Tuning an antibody against a 4Fe-4S dicluster protein

The target is a 4Fe-4S dicluster domain-containing protein from a Synergistaceae bacterium: MGLFKGSTEKNVEVDSEKCRGCGACLEVCPRGALEQGEEMNSRGFTPVRAAHPEKCVRCGLCAVLCPEKAIRMRK

The starting binder is an antibody Fv: VH: QVQLQQPGAELVKPGASVKLSCKASGYTFLLNRFHWVKQRPGRGLEWIGRILPLNDVTKYNEKFKSKATLTVDKPSSTAYMQLSSLTSEDSAVYYCARTPIVTPDGPFYWGQGTTLTVSS VL: QAVVTQESALTTSPGETVTLTCRSSTGAITNSNFANWVQEKPDHLFTGLIGGTSNRVPGVPARFSGSLIGDKAALTITGAQTEDEAIYFCALLYNRLYVFGGGTKLTVL

Structure prediction before any mutation:
């Protein structure tokens, strides 16, 4: 856990309980900011996670296309 | 509703290549994934891969990575699969199918398939 | 690699309830495998029935339902009809790759 380095601005966030892990956002992200996660949520899905938020350019395509509205652009 | 048109049959010789086509209605082409599936008599279905016309991103079954190349032509709303170095093992019915980007869990919407015969 | 297994054949009668199953060689099927069910009728007529484990395709008769039962995905036909005689494939998603089962031939006598 790189605690004090975790103050880096988060350009993208994923709500893990809304996400169904379908991978649509992974398919459309031009920068590889998101990855398939490994932990199951309470709905029985394995959500994606913002593994490389520093790569995000805030284009918003993933958020627009997310059927669960699980993705938010952040500043 | 998007309909997928595939040629009914192709006859090719061993060692050649073939480019199979899948023509879709234009307005939804960019908002779908296009999948290719192989069916051999009595052997079920094998998923070959898919392509997104939106950004040309592909994903392949490793079994087919050296055999198949997926492309799209956006102006004609057509997805293509090229099969190379054909052998009798490539004789099969090949389907294109689509899944909408916003319904990633399916369902698949299927074309009618192209029967490929590889024969000398 | 993952192998998806289905009954090779099942026989039912009009009006009966029949359940087709789909098993994964890697373990229990979950919602993250996004089980799909596809019907093949003569002349290579493929129709999607179920996506995402249990989501019926619009226009598919209500007698078709999808679920998880124990470690398996299941397609249940409640009140089978003679036109349901077909081959049924399940497909499971593994790390963004689909794997199809071998198909179940359903005979309706």
């Amino acid at each position: 856990m790189g605690l004090f380095k975790g103050s880096t601005e988060k350009n993208v966030e994923v709500d893990s309980e809304k996400c169904r892990g379908c991978g649509a956002c992974l398919e459309v992200c031009p920068r590889g900011a998101l990855e398939q996660g490994e932990e199951m949520n309470s709905r029985g899905f394995t959500p994606v996670r913002a593994a490389h938020p520093e790569k995000c350019v805030r284009c918003g395509l993933c958020a627009v296309l997310c059927p669960e509205k699980a993705i938010r652009m952040r500043k | 509703q998007v309909q997928l048109q595939q040629p009914g049959a192709e006859l090719v010789k061993p060692g050649a290549s073939v480019k199979l086509s899948c023509k879709a209605s234009g307005y939804t082409f960019l908002l779908n994934r296009f999948h290719w599936v192989k069916q051999r008599p009595g052997r079920g279905l094998e998923w070959i891969g898919r392509i997104l016309p939106l950004n040309d991103v592909t994903k392949y079954n490793e079994k087919f990575k050296s055999k198949a190349t997926l492309t799209v032509d956006k102006p004609s709303s057509t997805a293509y699969m090229q099969l190379s170095s054909l052998t009798s093992e490539d004789s099969a019915v090949y389907y294109c199918a689509r899944t909408p980007i916003v319904t990633p869990d399916g369902p698949f919407y299927w074309g009618q398939g192209t029967t490929l015969t590889v024969s000398s | 690699q993952a192998v998806v297994t289905q009954e090779s054949a099942l026989t039912t009668s009009p009006g009966e309830t029949v359940t087709l199953t789909c098993r994964s060689s890697t373990g229990a099927i979950t919602n993250s495998n996004f089980a799909n069910w596809v019907q093949e009728k003569p002349d290579h007529l493929f129709t999607g029935l179920i996506g995402g484990t249990s989501n019926r395709v619009p226009g598919v008769p209500a007698r078709f339902s999808g679920s998880l039962i124990g470690d398996k995905a299941a397609l249940t036909i409640t009140g089978a009809q003679t036109e349901d005689e077909a081959i049924y494939f399940c497909a499971l998603l593994y790390n963004r790759l689909y794997v199809f089962g071998g198909g179940t031939k359903l005979t309706v006598l």

The prefixes H: and L: mark the binder's heavy and light chains, target residues have no prefix, and numbering runs sequentially along each chain. Every structure and binding change here is computed, with no measurement to confirm it.

At the site, helical E27 forms salt bridges with H:R33 and H:R50, while L65, also in a helix, meets H:I101. Among the target's loops, R20 pairs with H:D105, T46 hydrogen-bonds to L:S32, and R20, G21, C22 and F45 lie against L:F34.

Are L:N31D and L:F34H good or bad for binding? Very bad, by prediction. The original residues both touch F45, and the variant has no reliable pose. Adding a charge and a more polar ring may spoil that packing.

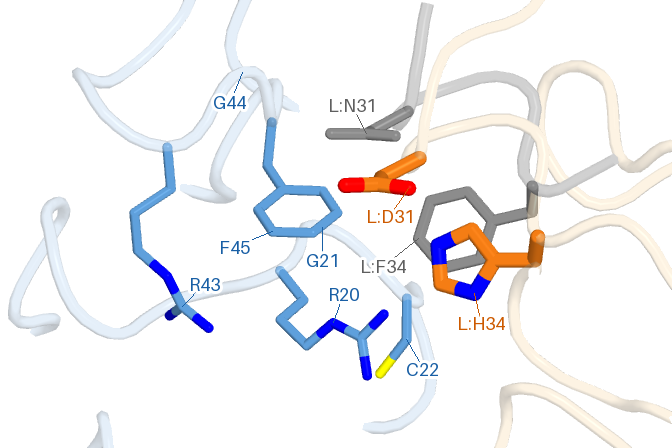
L:N31D and L:F34H near R20, C22 and F45, with old side chains gray, new ones orange and target residues blue. The close-ups each come from a single predicted structure, whose polar contacts are dashed; a bond that most other predictions lack is treated as absent in the text.

Would the H:L52Y variant bind more weakly or more strongly than the starting design? More weakly, the prediction says. Leucine rests on E27, whereas tyrosine rests on V28. H:R50 also loses its packing on E27, and H:I101 on L65, suggesting that the larger ring displaces its neighbors.

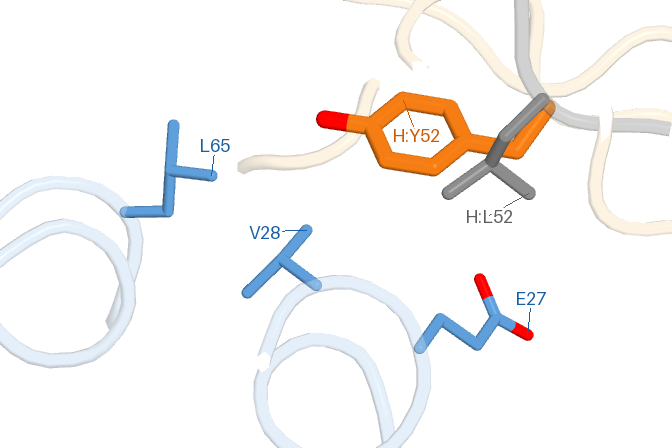
H:L52Y with E27, V28 and L65.

Is binding worse or better with H:R33S and L:R96Y? Far worse, as modelled. One arginine bridges to E27 and the other only grazes L26. Losing the salt bridge is a plausible cause, but the new contacts are too uncertain to read.

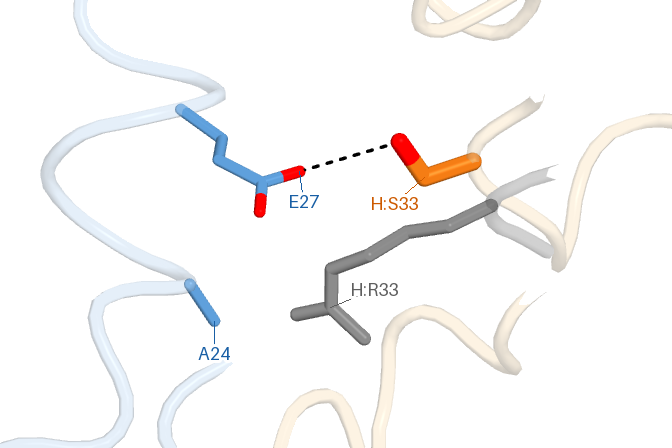
H:R33S with A24 and E27.

Is there any binding penalty from H:L52Y with L:F34Y? Yes, a penalty is predicted. No dependable pose shows what replaces the packing on E27 and the loops around C22. H:L52Y is unfavorable alone, so the effect of the hydroxyl added at L:34 is unclear.

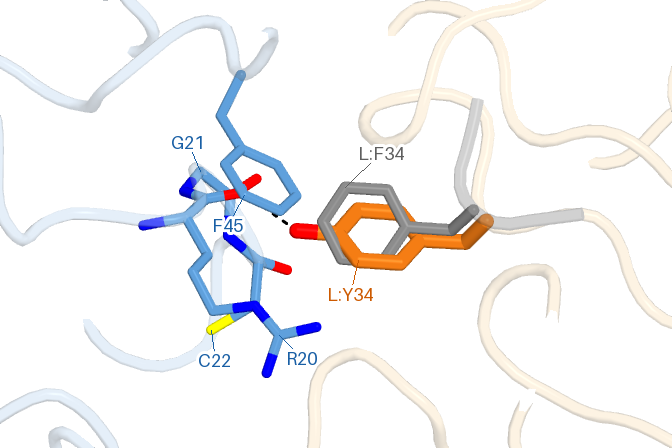
L:F34Y with R20, G21, C22 and F45.

Are H:L54P and L:S32L good or bad for binding? They are computed to be very bad, and the pose is uncertain. H:L54 only brushes V28, L61 and L65, but L:S32 hydrogen-bonds to both the backbone and side chain of T46. Leucine has no hydroxyl for that job, and proline may separately distort the heavy-chain loop.

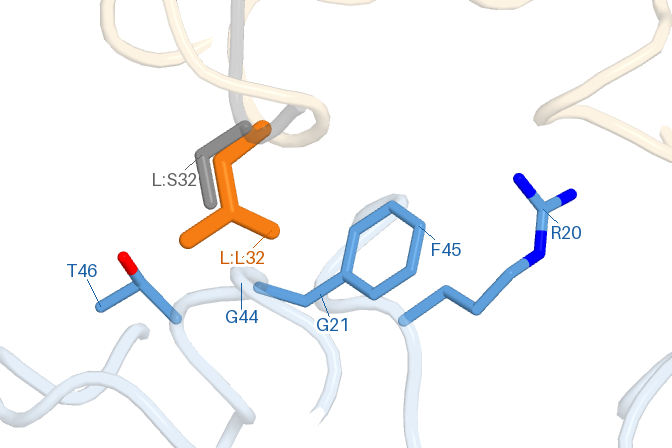
L:S32L laid onto the earlier design's pose, near R20, F45 and T46.

Would H:N55D with L:F34L make binding weaker or stronger? Much weaker, in the prediction, with no trustworthy pose. H:N55 hydrogen-bonds to the backbone of E27, whose charge could repel an aspartate. At L:34, leucine may cover the target's loops less well than a flat ring does.

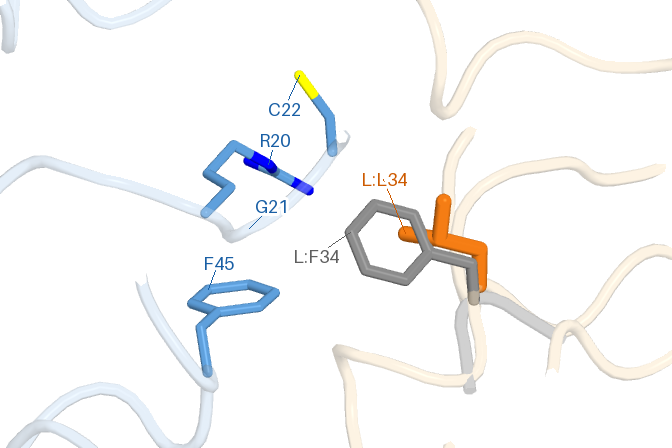
L:F34L with R20, G21, C22 and F45.

Is binding worse or better with H:T99S, L:F34Y, L:L93Y and L:Y98W? It is predicted to be worse. L:Y34 hydrogen-bonds to the R20 and C22 backbones but keeps its packing only on C22. L:Y93 adds a bond to the C22 backbone, while the other two positions have no lasting target contact before or after. The new bonds may not repay the lost packing.

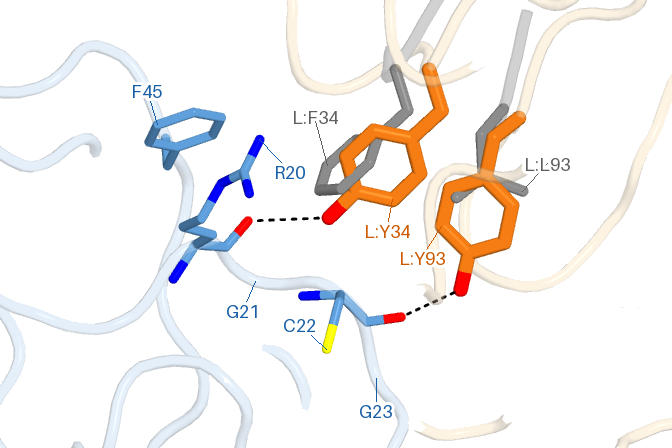
L:F34Y and L:L93Y with R20, G21, C22, G23 and F45.

Is there any binding penalty from H:V102T? None; it is a predicted bonus. Valine hardly reaches L65 and P67, whereas threonine settles against L65. The two are similar in size, so the gain may come from positioning, with a methyl group still available for packing and a hydroxyl that tolerates water. This becomes the best design so far.

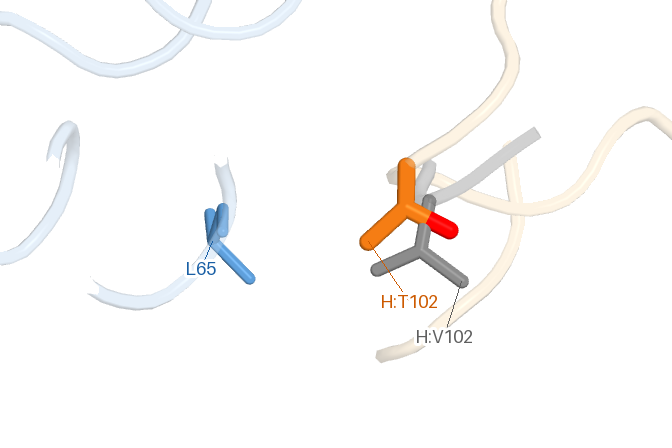
H:V102T with L65.

Are H:V57N and H:I101L good or bad for binding? Neither, as computed, so they are not kept. Position H:57 skims E27 either way, and H:101 trades packing on L65 for faint contact with A24, E27 and L65.

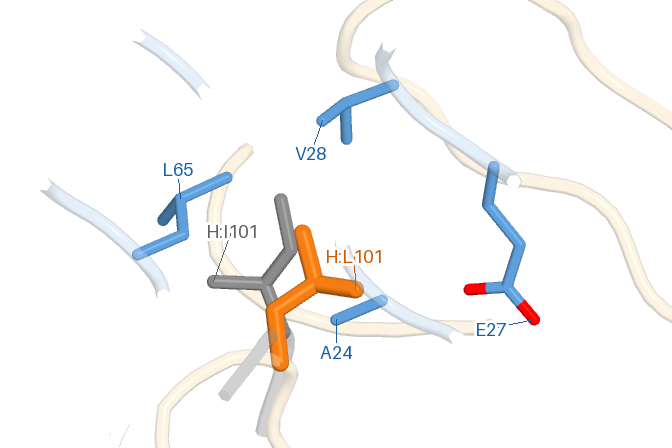
H:I101L with A24, E27, V28 and L65.

Would a variant with H:T28D, H:I101L, L:F34Y and L:V57A bind more weakly or more strongly than the best design so far? Weaker binding is expected. H:28 and L:57 stay off the interface, and H:101 again loosens from L65. L:Y34 bonds to the R20 and C22 backbones but gives up G21, while H:P104 leaves A24. Lost packing may be the cost, though no single mutation can be blamed.

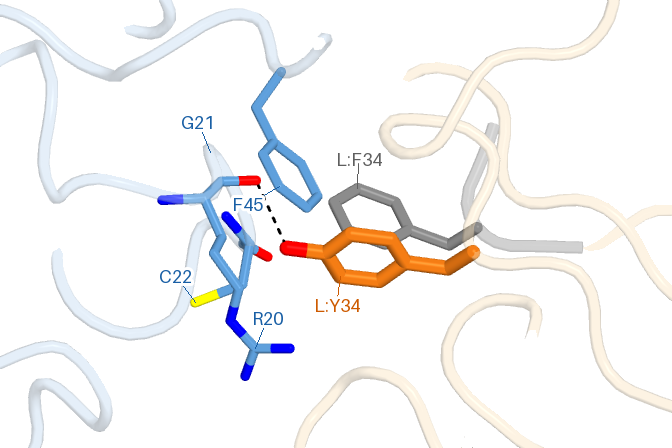
L:F34Y with R20, G21, C22 and F45.

Is binding worse or better with H:L52I? Worse, by prediction. Leucine now only skirts E27 and V28, whereas isoleucine presses on E27. H:L54 gains L61, and H:P104 swaps A24 for P67. These contacts do not readily explain the decline.

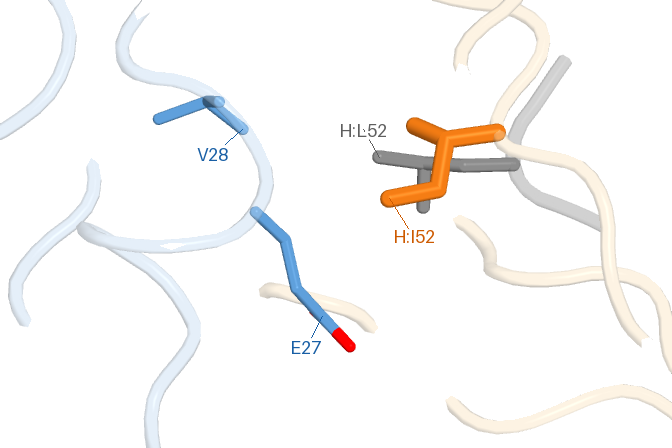
H:L52I with E27 and V28.

Is there any binding penalty from H:R33S alone? Yes, there is a computed penalty. Arginine both lies against E27 and pairs with its charge, while serine offers only a hydrogen bond. H:I101 gains contact with V28, but this apparently cannot replace the long, positive side chain.

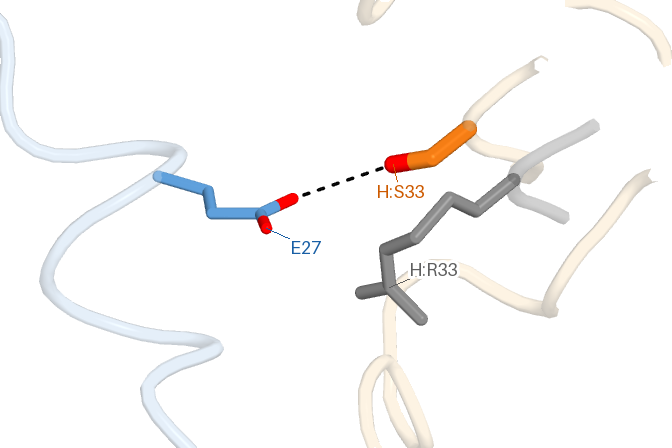
H:R33S with E27.

Are H:R50K and L:N31L good or bad for binding? Good, as modelled. Lysine loses arginine's packing on E27 but preserves the salt bridge. L:L31 gives up a hydrogen bond to the R43 backbone and covers G44 as well as F45, a surface that plausibly suits a nonpolar side chain. Their separate effects are unknown, and both are carried forward.

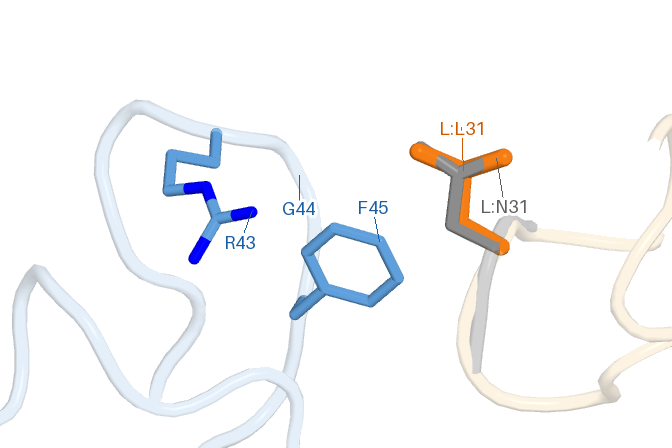
L:N31L with R43, G44 and F45.

Would H:K50R, H:V57N, L:L31N and L:F34Y make binding weaker or stronger? Weaker, the prediction says. The two reversions restore their earlier contacts, and H:57 still skims E27. L:Y34 adds its two backbone bonds, this time without losing packing. Elsewhere, H:L54 gains V28 and H:P104 moves from A24 to P67. Undoing a favorable pair could account for the result without any harm from tyrosine.

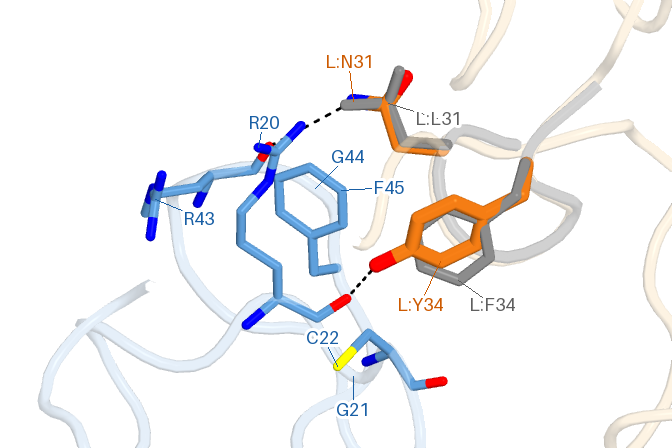
L:F34Y and L:L31N with R20, G21, C22, R43, G44 and F45.

Is binding worse or better with H:V57N alone? Neither; predicted binding is about unchanged, and the mutation is not kept. Both side chains scarcely reach E27, which may be why polarity matters little here.

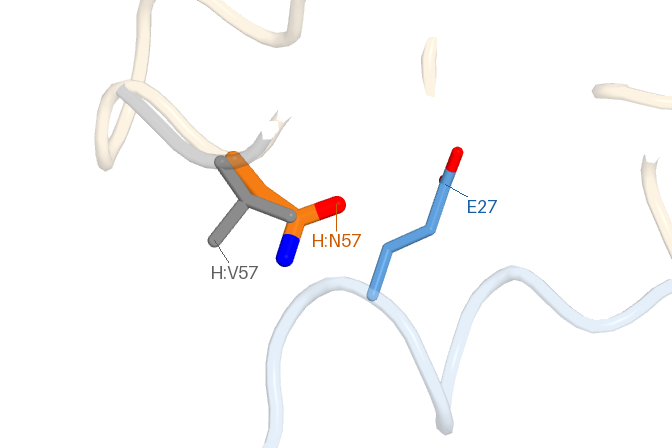
H:V57N with E27.

Is there any binding penalty from H:V57N, H:I101L, H:G106R and L:L93Q together? None; the prediction is a bonus, and all four are kept. H:N57 now rests on E27, H:101 shifts from L65 to A24, and H:106 still has no stable target contact. L:Q93 hydrogen-bonds to the C22 backbone, which leucine's side chain cannot do.

Elsewhere, L:S32 gains a bond to the R20 backbone and packing on T46, and L:N95 meets Q36, while H:P104 loses A24 and L:F34 loses F45. The first two mutations are neutral in an earlier trial, so the gain may depend on H:G106R, L:L93Q or the combination.

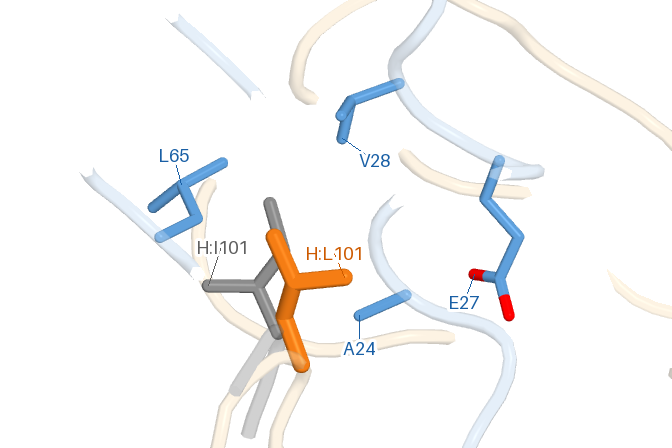
H:I101L with A24, E27, V28 and L65.

Is L:A35V good or bad for binding? Good, by prediction, and it joins the best design so far. Neither residue holds a contact with the target, so the interface offers no direct explanation. The larger side chain might steady the loop bearing L:F34.

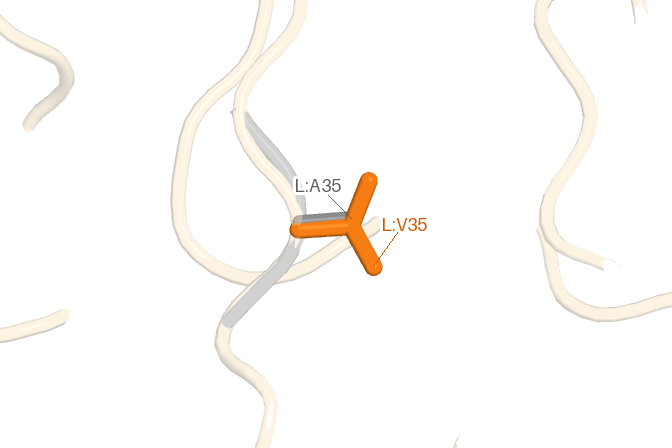
L:A35V, with no target residue close enough to draw.

Would the H:D105S variant bind more weakly or more strongly? Far more weakly, as computed. Aspartate forms a salt bridge with R20, while serine makes no lasting contact. H:P104 moves from C22 to R20 and H:R106 bonds to the C22 backbone, but H:N57 loses E27 and L:S32 loses its bond to R20. The charge pair appears to hold the surrounding interface in place.

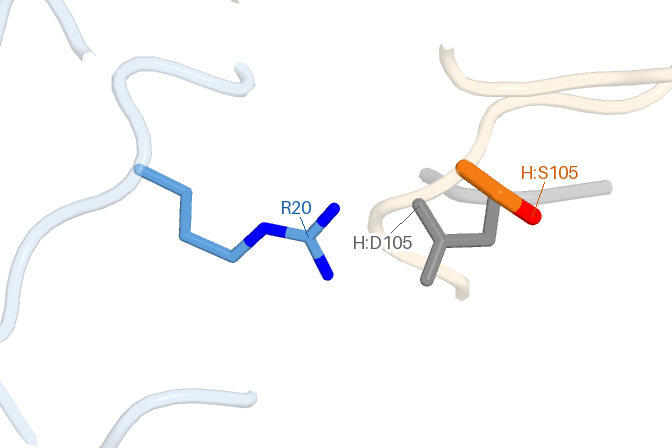
H:D105S with R20.

The best design overall carries H:R50K, H:V57N, H:I101L, H:V102T, H:G106R, L:N31L, L:A35V and L:L93Q. It has a confidently modelled interface and is predicted to bind far better than the start: VH: QVQLQQPGAELVKPGASVKLSCKASGYTFLLNRFHWVKQRPGRGLEWIGKILPLNDNTKYNEKFKSKATLTVDKPSSTAYMQLSSLTSEDSAVYYCARTPLTTPDRPFYWGQGTTLTVSS VL: QAVVTQESALTTSPGETVTLTCRSSTGAITLSNFVNWVQEKPDHLFTGLIGGTSNRVPGVPARFSGSLIGDKAALTITGAQTEDEAIYFCALQYNRLYVFGGGTKLTVL

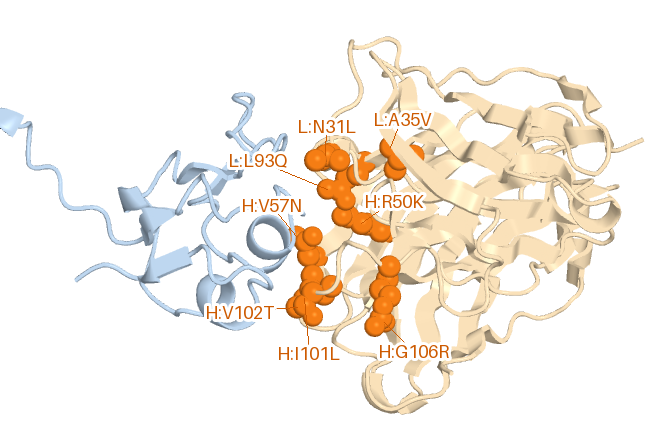
The final complex, with the target pale blue, the binder pale orange and side chains that differ from the start as orange spheres.

Against this target, the predictions favor complementary charges: aspartate at H:105 for R20, and arginine at H:33 with a positive partner at H:50 for E27. Single mutations also support threonine at H:102 against L65, and valine at L:35 despite its lack of target contact.

The evidence for the other light-chain positions comes from combined mutations and is less certain. It favors leucine at L:31 over G44 and F45, a small hydroxyl at L:32 for T46, phenylalanine at L:34 against R20 through C22, and glutamine at L:93 for the C22 backbone.

The predictions argue against shortening H:R33 or H:D105 to serine, and against tyrosine or isoleucine at H:52. Every variant that replaces L:F34 also fares worse, always alongside other mutations, so extra hydrogen bonds there are not enough reason to expect tighter binding.